# Nanobody swaps against a Marinilabiliaceae host attachment protein

The target is a Marinilabiliaceae protein annotated as required for attachment to host cells. The sequence used here may be a single domain of it.

Target sequence: MRKEVGIWLDTNKAVLVSLMDGNNESVQVLESEVESRTRFPGEKKNSRMGSLLTNADDNKVTNRKKQQKHHYYQEIMKHVGSEVNALYLFGPSKAKIELEKELKENAHFSHTDINVESADKMTEKQMIARVRNYFETQKNGKHDKVVH

Starting nanobody (VHH) sequence: QVQLVESGGGLVQAGDSLRLSCAASGRISSTYPMAWFRQAPGKEREFVAAITGIAGIPYYADSVRGRFTISKDNAKNTVNLRMNSLKSEDTAIYYCAASRRVTSRPSRWKEYVEYWGQGTQVTVSS

The predicted pose of the binder on its target:
């Protein structure tokens, strides 16, 4: 059995489109906690305070966002599952680049083929179609001839 | 026409354990997330537990977390619900559910269900 997963993601959510033997797609949506709290108690209201206090608060917020991003990527990798043959990452933000970096640092994915492409915001139907088309093209060696 | 078949319901005493099973037909891929919902008389059908199809990641309602365990056998395309420390409040018809799509937000799972089972009665007496 060949397990192929395409992931559309930004910093707010990841849409995992899973294929088994090129068919029977399923979709998992993972929502990031990085934006689950749009405002901390007093954080946005305290932005009008003096810079002395916000400098200390900025460091704590930055470290929390960094940990939340790491947790988000770890949750994505967990939900991809074991022994995936190929991953296709696409989306509009640098989240796909950051996820690729974490994947390459994880021994569980050391033999997984990973490709990354830029893409705009799109509908779930478009995500499914793009993932199916990507993996179909890879199997056929269509290449879309690099001359295109 | 029946795509999901539940089994294992019955009458038990409070504090007992019970194991529900749900077998999925070939139309429901082993990549599909599966879930259990329950409906008590006069109440809306509510989420109990779910498990993702590929990675096997479980999700639980707060009311059952720590007491119920969901598991999936991909080879048999079967989902199980082991229910420990049963209470009278657990009395309900338990429904198996499957969908191609799920979200990490359990409160939204009901809106994505594509297939429902017929249900199996669980009755917990004191």
């Amino acid at each position: 059995m060949r397990k192929e997963v395409g992931i559309w993601l930004d910093t707010n959510k990841a849409v995992l489109v899973s294929l088994m033997d090129g068919n029977n797609e399923s979709v998992q949506v993972l929502e990031s906690e990085v934006e689950s709290r749009t405002r901390f108690p007093g954080e946005k209201k305290n932005s009008r305070m003096g810079s002395l206090l916000t400098n200390a608060d900025d460091n704590k917020v930055t470290n929390r966002k960094k940990q939340q991003k790491h947790h988000y990527y770890q949750e994505i990798m967990k939900h991809v599952g074991s022994e995936v043959n190929a991953l296709y990452l696409f989306g509009p933000s640098k989240a796909k680049i950051e996820l690729e970096k974490e994947l390459k640092e994880n021994a569980h994915f050391s033999h997984t083929d990973i490709n990354v492409e830029s893409a705009d915001k799109m509908t779930e139907k478009q995500m499914i179609a793009r993932v199916r088309n990507y993996f179909e093209t890879q199997k056929n060696g269509k290449h879309d001839k690099v001359v295109h | 026409q029946v795509q999901l078949v539940e089994s294992g319901g019955g009458l038990v005493q409070a504090g007992d354990s019970l194991r529900l099973s749900c077998a999925a037909s070939g139309r429901i891929s082993s990549t599909y997330p599966m879930a259990w919902f329950r409906q008590a008389p006069g109440k809306e059908r509510e989420f109990v537990a779910a498990i993702t199809g590929i990675a096997g990641i479980p999700y639980y309602a707060d009311s059952v977390r720590g007491r119920f365990t969901i598991s999936k056998d991909n080879a048999k395309n079967t989902v199980n619900l082991r229910m420990n420390s049963l209470k009278s409040e657990d009395t309900a018809i338990y429904y198996c559910a499957a969908s191609r799509r799920v979200t990490s937000r359990p409160s939204r799972w009901k809106e994505y269900v594509e297939y429902w089972g017929q249900g199996t009665q669980v009755t917990v007496s004191s």

The site centres on a target strand, Ser26 to Glu31, and a nearby helix carrying Lys78 and His79. Numbering is sequential along each chain and follows no antibody scheme.

In the starting binder, Thr31 of CDR1 and Arg101, Val102 and Ser104 of CDR3 line the strand. In CDR2, Thr52, Ile57 and Tyr59 meet the helix, while Ile54 rests against target Lys3.

Each mutant is made from the template, the best design so far. All structures and binding changes described here are computational predictions, not experimental observations.

## T31I+S104Y

After T31I+S104Y, the binder is predicted to hold the target more loosely than the template does. Binder Thr31 lies against target Ser26 and hydrogen-bonds to it through its backbone, while binder Ser104 touches target Leu30 and bonds to the backbone of Glu31. The mutant has no reliable pose. Tyrosine may fit poorly beside the strand, but either swap could be responsible.

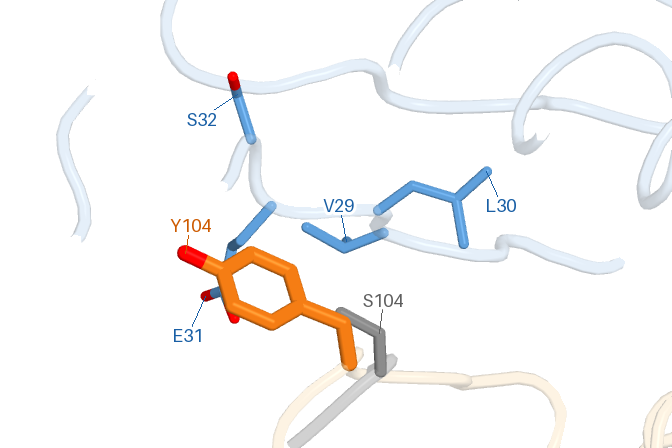
S104Y laid onto the template's pose near target Leu30 and Glu31, with the old side chain gray, the new one orange and target residues blue. Throughout, dashed lines are the polar contacts of just the one model drawn; the description keeps to bonds found in a majority of the models.

## T31P+R105G

Compared with the template, the binder carrying T31P+R105G shows a predicted loss of affinity. Proline restricts the backbone and removes its amide hydrogen, which could disturb the bond from binder position 31 to target Ser26. Binder Arg105 has no lasting contact to lose, though glycine may loosen CDR3. The mutant's placement is too uncertain to confirm either idea.

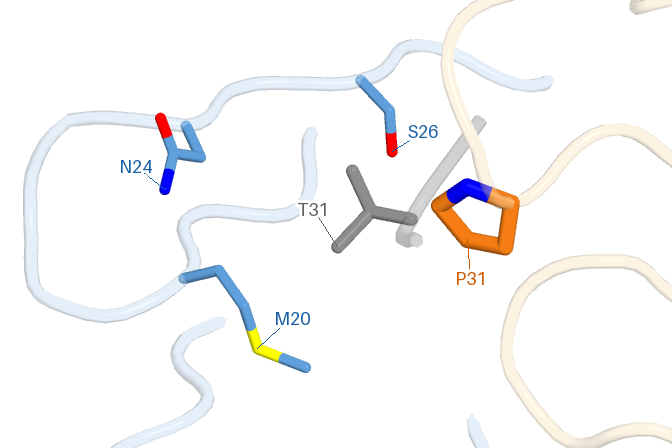
T31P beside target Met20, Asn24 and Ser26.

## Y32F+Y59R+R101M

For the Y32F+Y59R+R101M mutant, modelled binding is weaker than the template's. Beforehand, binder Tyr59 hydrogen-bonds to target His79, binder Arg101 touches target Val29 and forms a salt bridge with Glu124, and binder Tyr32 has no stable partner. No dependable pose emerges, so disruption at the helix, the strand or both is only a plausible cause.

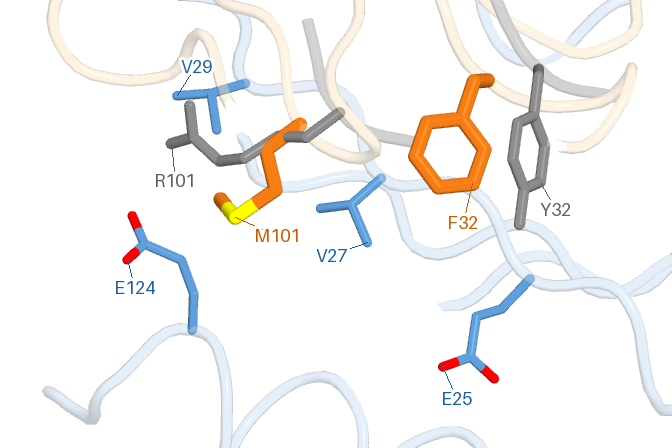
R101M and Y32F with target Glu25, Val27, Val29 and Glu124.

## Y32E+I54M

The expected effect of Y32E+I54M on affinity is detrimental. The binder's Ile54, which leans on target Lys3, becomes a more flexible methionine, and its position 32 trades a ring for a negative charge. The new contacts cannot be assigned, which leaves the cause open.

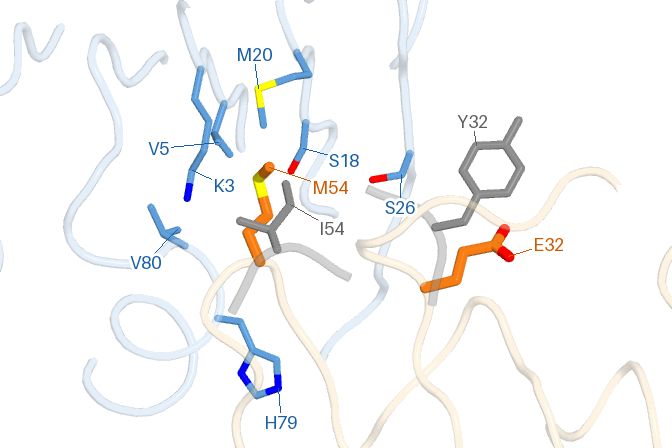
I54M and Y32E amid target Lys3, Ser18, Met20 and Ser26.

## Y32S+R100L

With Y32S+R100L, the computed grip on the target is looser than the template's. Binder Arg100 only grazes target Val27, binder Tyr32 makes no regular contact, and the mutant's pose is unresolved. Contacts therefore do not explain the loss, although these residues might support the binder's own loops.

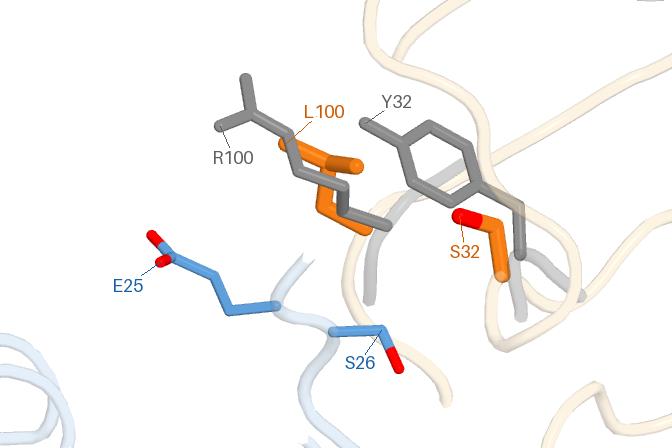
R100L and Y32S near target Glu25 and Ser26.

## T52N+A55L

Relative to the template, T52N+A55L brings a predicted drop in affinity. Binder Thr52 sits against target Gln28 and His79, and binder Ala55 brushes target Lys78, His79 and Gly81. Both replacements are larger and may crowd the end of the helix, though there is no trustworthy pose to show it.

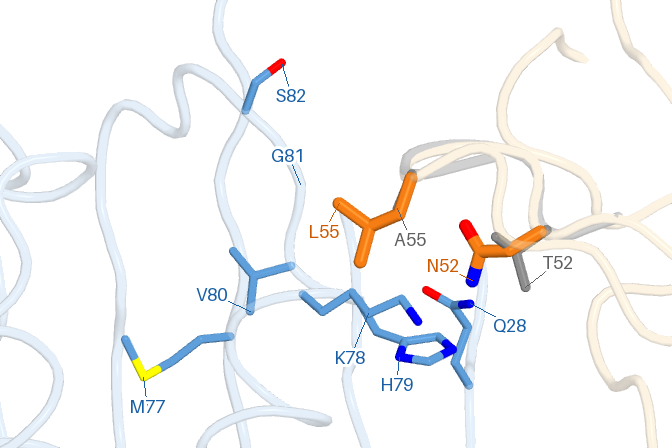
A55L and T52N laid onto the template's pose, near target Gln28, Lys78, His79 and Gly81.

## A55L+T103V

Modelled binding of the A55L+T103V mutant is far weaker than that of the template. Binder Thr103, at the fringe of target Glu31, loses its hydroxyl, and the mutant cannot be placed with confidence. A second loss involving Leu55 casts suspicion on that binder residue, but neither mutant isolates it.

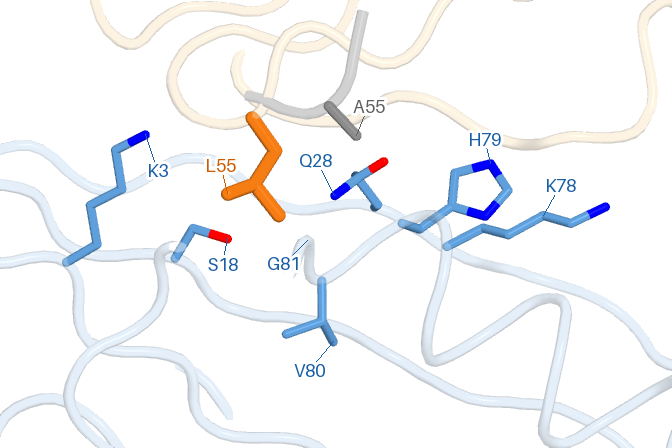
A55L facing target Lys78, His79, Val80 and Gly81.

## Y32H+I54R

The predicted effect of Y32H+I54R on affinity is unfavorable. Arginine at binder position 54 replaces a hydrophobic contact with a positive charge near target Lys3, so repulsion is possible. However, the binder also loses Tyr32 again, and its bound arrangement is unclear.

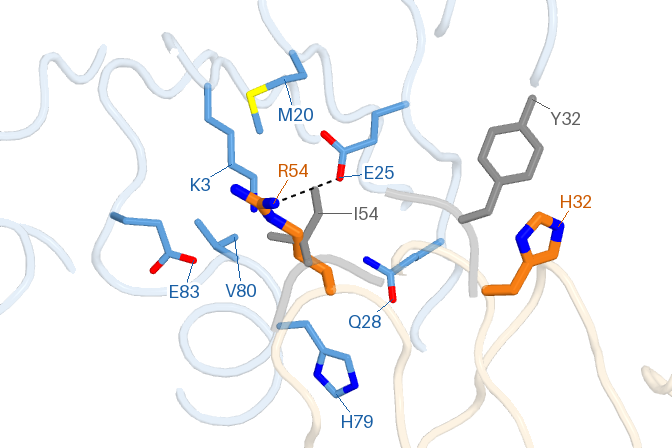
I54R and Y32H with target Lys3, Glu25, Gln28 and Glu83.

## T31W+R100H

After T31W+R100H, the binder is expected to hold the target about as tightly as the template does. Binder Trp31 gives up threonine's contacts with target Ser26 and lies against Met1, Met20 and Asn24 instead. Binder His100 forms a backbone-to-backbone hydrogen bond with target Val27, which arginine only skimmed, and binder Ile54 picks up target Ser18. Gains and losses appear to cancel, and the starting design remains the template.

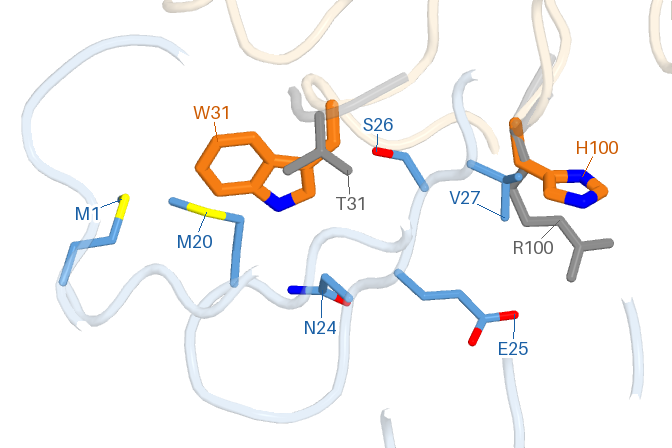
T31W and R100H with target Met1, Met20, Asn24, Ser26 and Val27.

## T52G+Y59L

Against the template, the binder carrying T52G+Y59L shows a computed loss of affinity. Glycine removes the side chain that meets target Gln28 and His79, and leucine cannot supply tyrosine's hydrogen bond to His79. A poorer hold around that histidine is a reasonable inference, though the pose is uncertain.

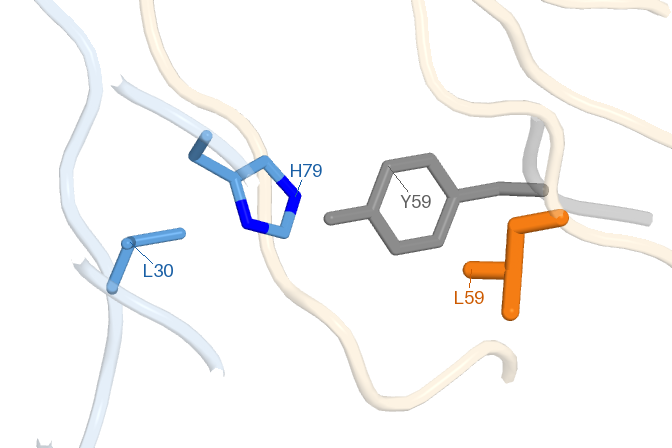
Y59L beside target Leu30 and His79.

## P33H+A55V+R101V

For P33H+A55V+R101V, predicted binding is far stronger than the template's. Binder Pro33 has no consistent contact, whereas His33 hydrogen-bonds to target Ser26 and the backbone of Val27 and rests against Gln28. Binder Val55, like alanine, only brushes the end of the helix.

Binder Val101 touches target Val27, giving up arginine's contact with Val29 and its salt bridge to Glu124. That glutamate now accepts a hydrogen bond from binder Tyr112. The new polar links to the strand may drive the gain, but the three swaps cannot be separated. This mutant becomes the template.

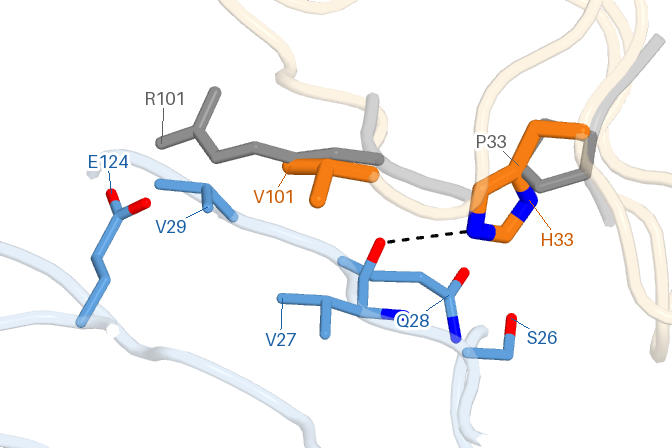
R101V and P33H with target Ser26 to Val29 and Glu124.

## H33N+S104D

The expected effect of H33N+S104D on affinity is beneficial. Binder Asn33 keeps the bonds to target Ser26 and Val27 and turns the contact with Gln28 into a hydrogen bond, as suits an amide that can both donate and accept. Binder Asp104 retains the bonds that serine makes in the template to the backbone of target Val29 and Glu31, and adds contact with Leu30.

Elsewhere, binder Thr31, Thr52 and Val55 settle against target Asn24, Gln28 and Gly81, respectively. Both swaps carry forward into the new template.

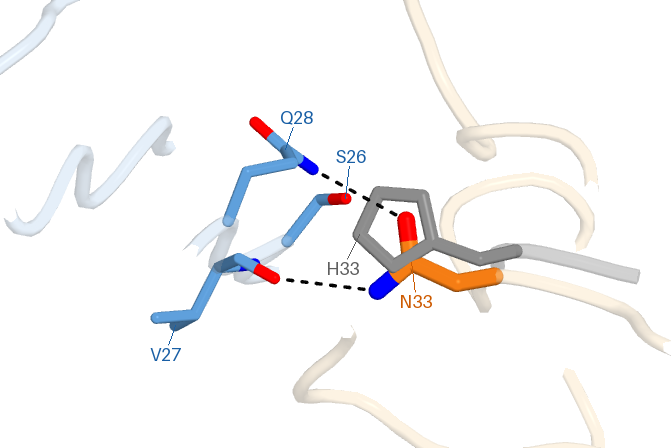
H33N alongside target Ser26, Val27 and Gln28.

## N33P+Y59F

After N33P+Y59F, the binder is predicted to hold on far more loosely than the template does. Proline cannot reproduce the hydrogen bonds from binder Asn33 to the strand, and phenylalanine lacks the hydroxyl for bonding to target His79. No convincing pose results, but the loss of polar anchors is a likely explanation.

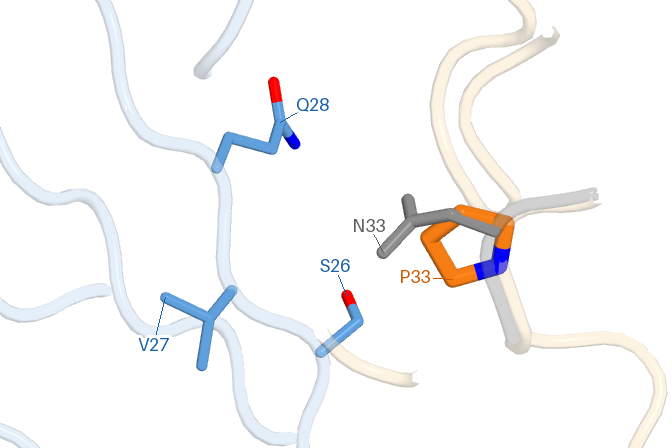
N33P next to target Ser26, Val27 and Gln28.

## I57N+D104W

Compared with the template, I57N+D104W shows a large loss of modelled affinity. Binder Ile57 covers target Lys78 and His79, a hydrophobic role that asparagine would fill poorly. Tryptophan at binder position 104, like tyrosine earlier, may be too bulky and rigid beside target Leu30 and Glu31. Both readings are tentative without a settled pose.

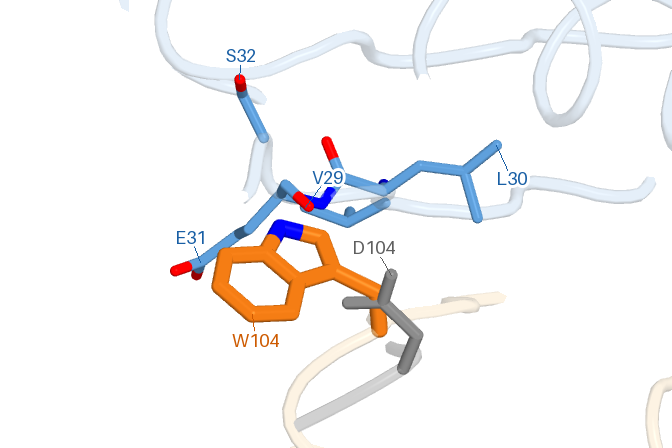
D104W laid onto the template's pose, beside target Val29 to Ser32.

## N33P+V55N

Computed binding of the N33P+V55N mutant is far weaker than the template's. The binder again loses the Asn33 side chain, and its Val55, which sits against target Gly81, turns polar. The new geometry is undetermined. Two large losses with N33P suggest that binder position 33 matters, although each includes another swap.

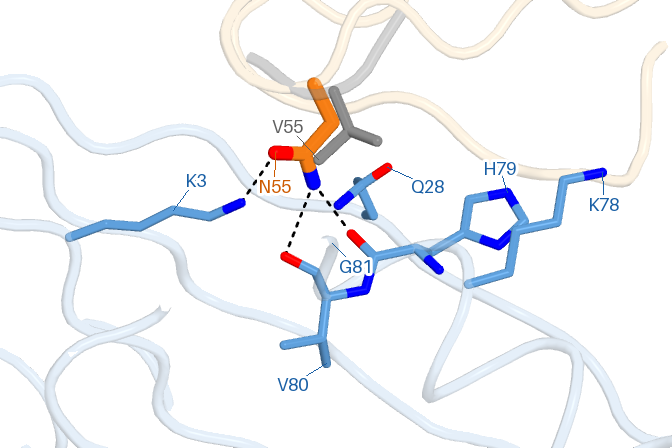
V55N near target Lys78, His79, Val80 and Gly81.

## T52S+D104L

The predicted effect of T52S+D104L on affinity is favorable. The pose shifts, and binder Leu104 reaches from target Leu30, Ser32 and Glu33 across to His71, Tyr72 and Glu75 on the helix. Its backbone now pairs with target Glu31 instead of Val29. A branched aliphatic side chain seems to fill this space between strand and helix better than aspartate.

Binder Ser52 keeps only a light touch on target Gln28 and His79. Binder Ile54 gains target Val27 and Gln28, and binder Val55 gains target His79, while binder Thr31 lets go of target Met20, Asn24 and Ser26. Leucine makes the more visible difference, but the gain belongs to the pair, and both swaps enter the template.

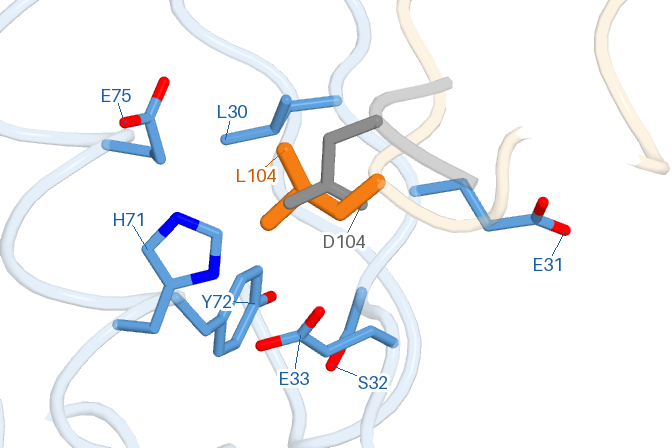
D104L, with the old binder laid onto the new pose, among target Leu30 to Glu33, His71, Tyr72 and Glu75.

## Y59S+Y112N

With Y59S+Y112N, the binder is expected to hold the target far more loosely than the template does. Binder Tyr59 hydrogen-bonds to target Glu75 and His79 and lies against Glu75, whereas the short serine makes no lasting contact. Binder Asn112 keeps a hydrogen bond to target Glu31 but loses tyrosine's packing there.

Binder Ile54 also loses target Val27, and a new salt bridge from binder Arg100 to target Glu124 does not compensate. The reach and surface of one or both tyrosines probably matter, and the template is unchanged.

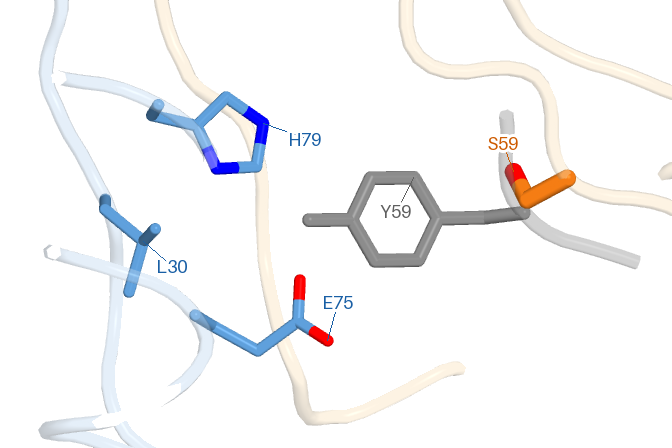
Y59S with target Leu30, Glu75 and His79.

## P33N+T52S+A55V+R101V+S104L

The best design carries these five swaps relative to the start. It is predicted to bind far better than the starting nanobody, and its interface is modelled with confidence.

Final sequence: QVQLVESGGGLVQAGDSLRLSCAASGRISSTYNMAWFRQAPGKEREFVAAISGIVGIPYYADSVRGRFTISKDNAKNTVNLRMNSLKSEDTAIYYCAASRVVTLRPSRWKEYVEYWGQGTQVTVSS

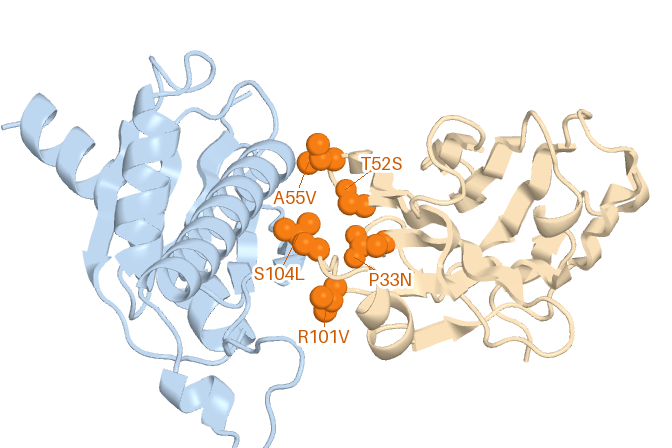
The whole final complex, with the target pale blue, the binder pale orange and side chains that differ from the start as orange spheres.

## What the target wants from a binder

The predictions favor a binder that holds the strand and the helix together. In CDR3, the binder's Val101 rests on target Val29, its Val102 pairs with the backbone of target Val29 and Glu31, and its aliphatic Leu104 bridges to the helix. Polar and basic binder side chains surround target Glu31: Thr103 and Tyr112 give hydrogen bonds, and Arg108 a salt bridge.

In CDR1, they favor a hydrogen-bonding side chain at binder position 33, where asparagine ends up bonded to target Gln28. In CDR2, they favor a small hydroxyl residue at 52, branched hydrophobic residues at 54, 55 and 57, and tyrosine at 59 to reach target Glu75 and His79.

They argue against giving the binder proline at 33, an aromatic ring at 104, leucine or asparagine at 55, or replacements for Tyr32, Ile54, Ile57 and Tyr59. Every mutant combines swaps, so these preferences for single positions remain inferences.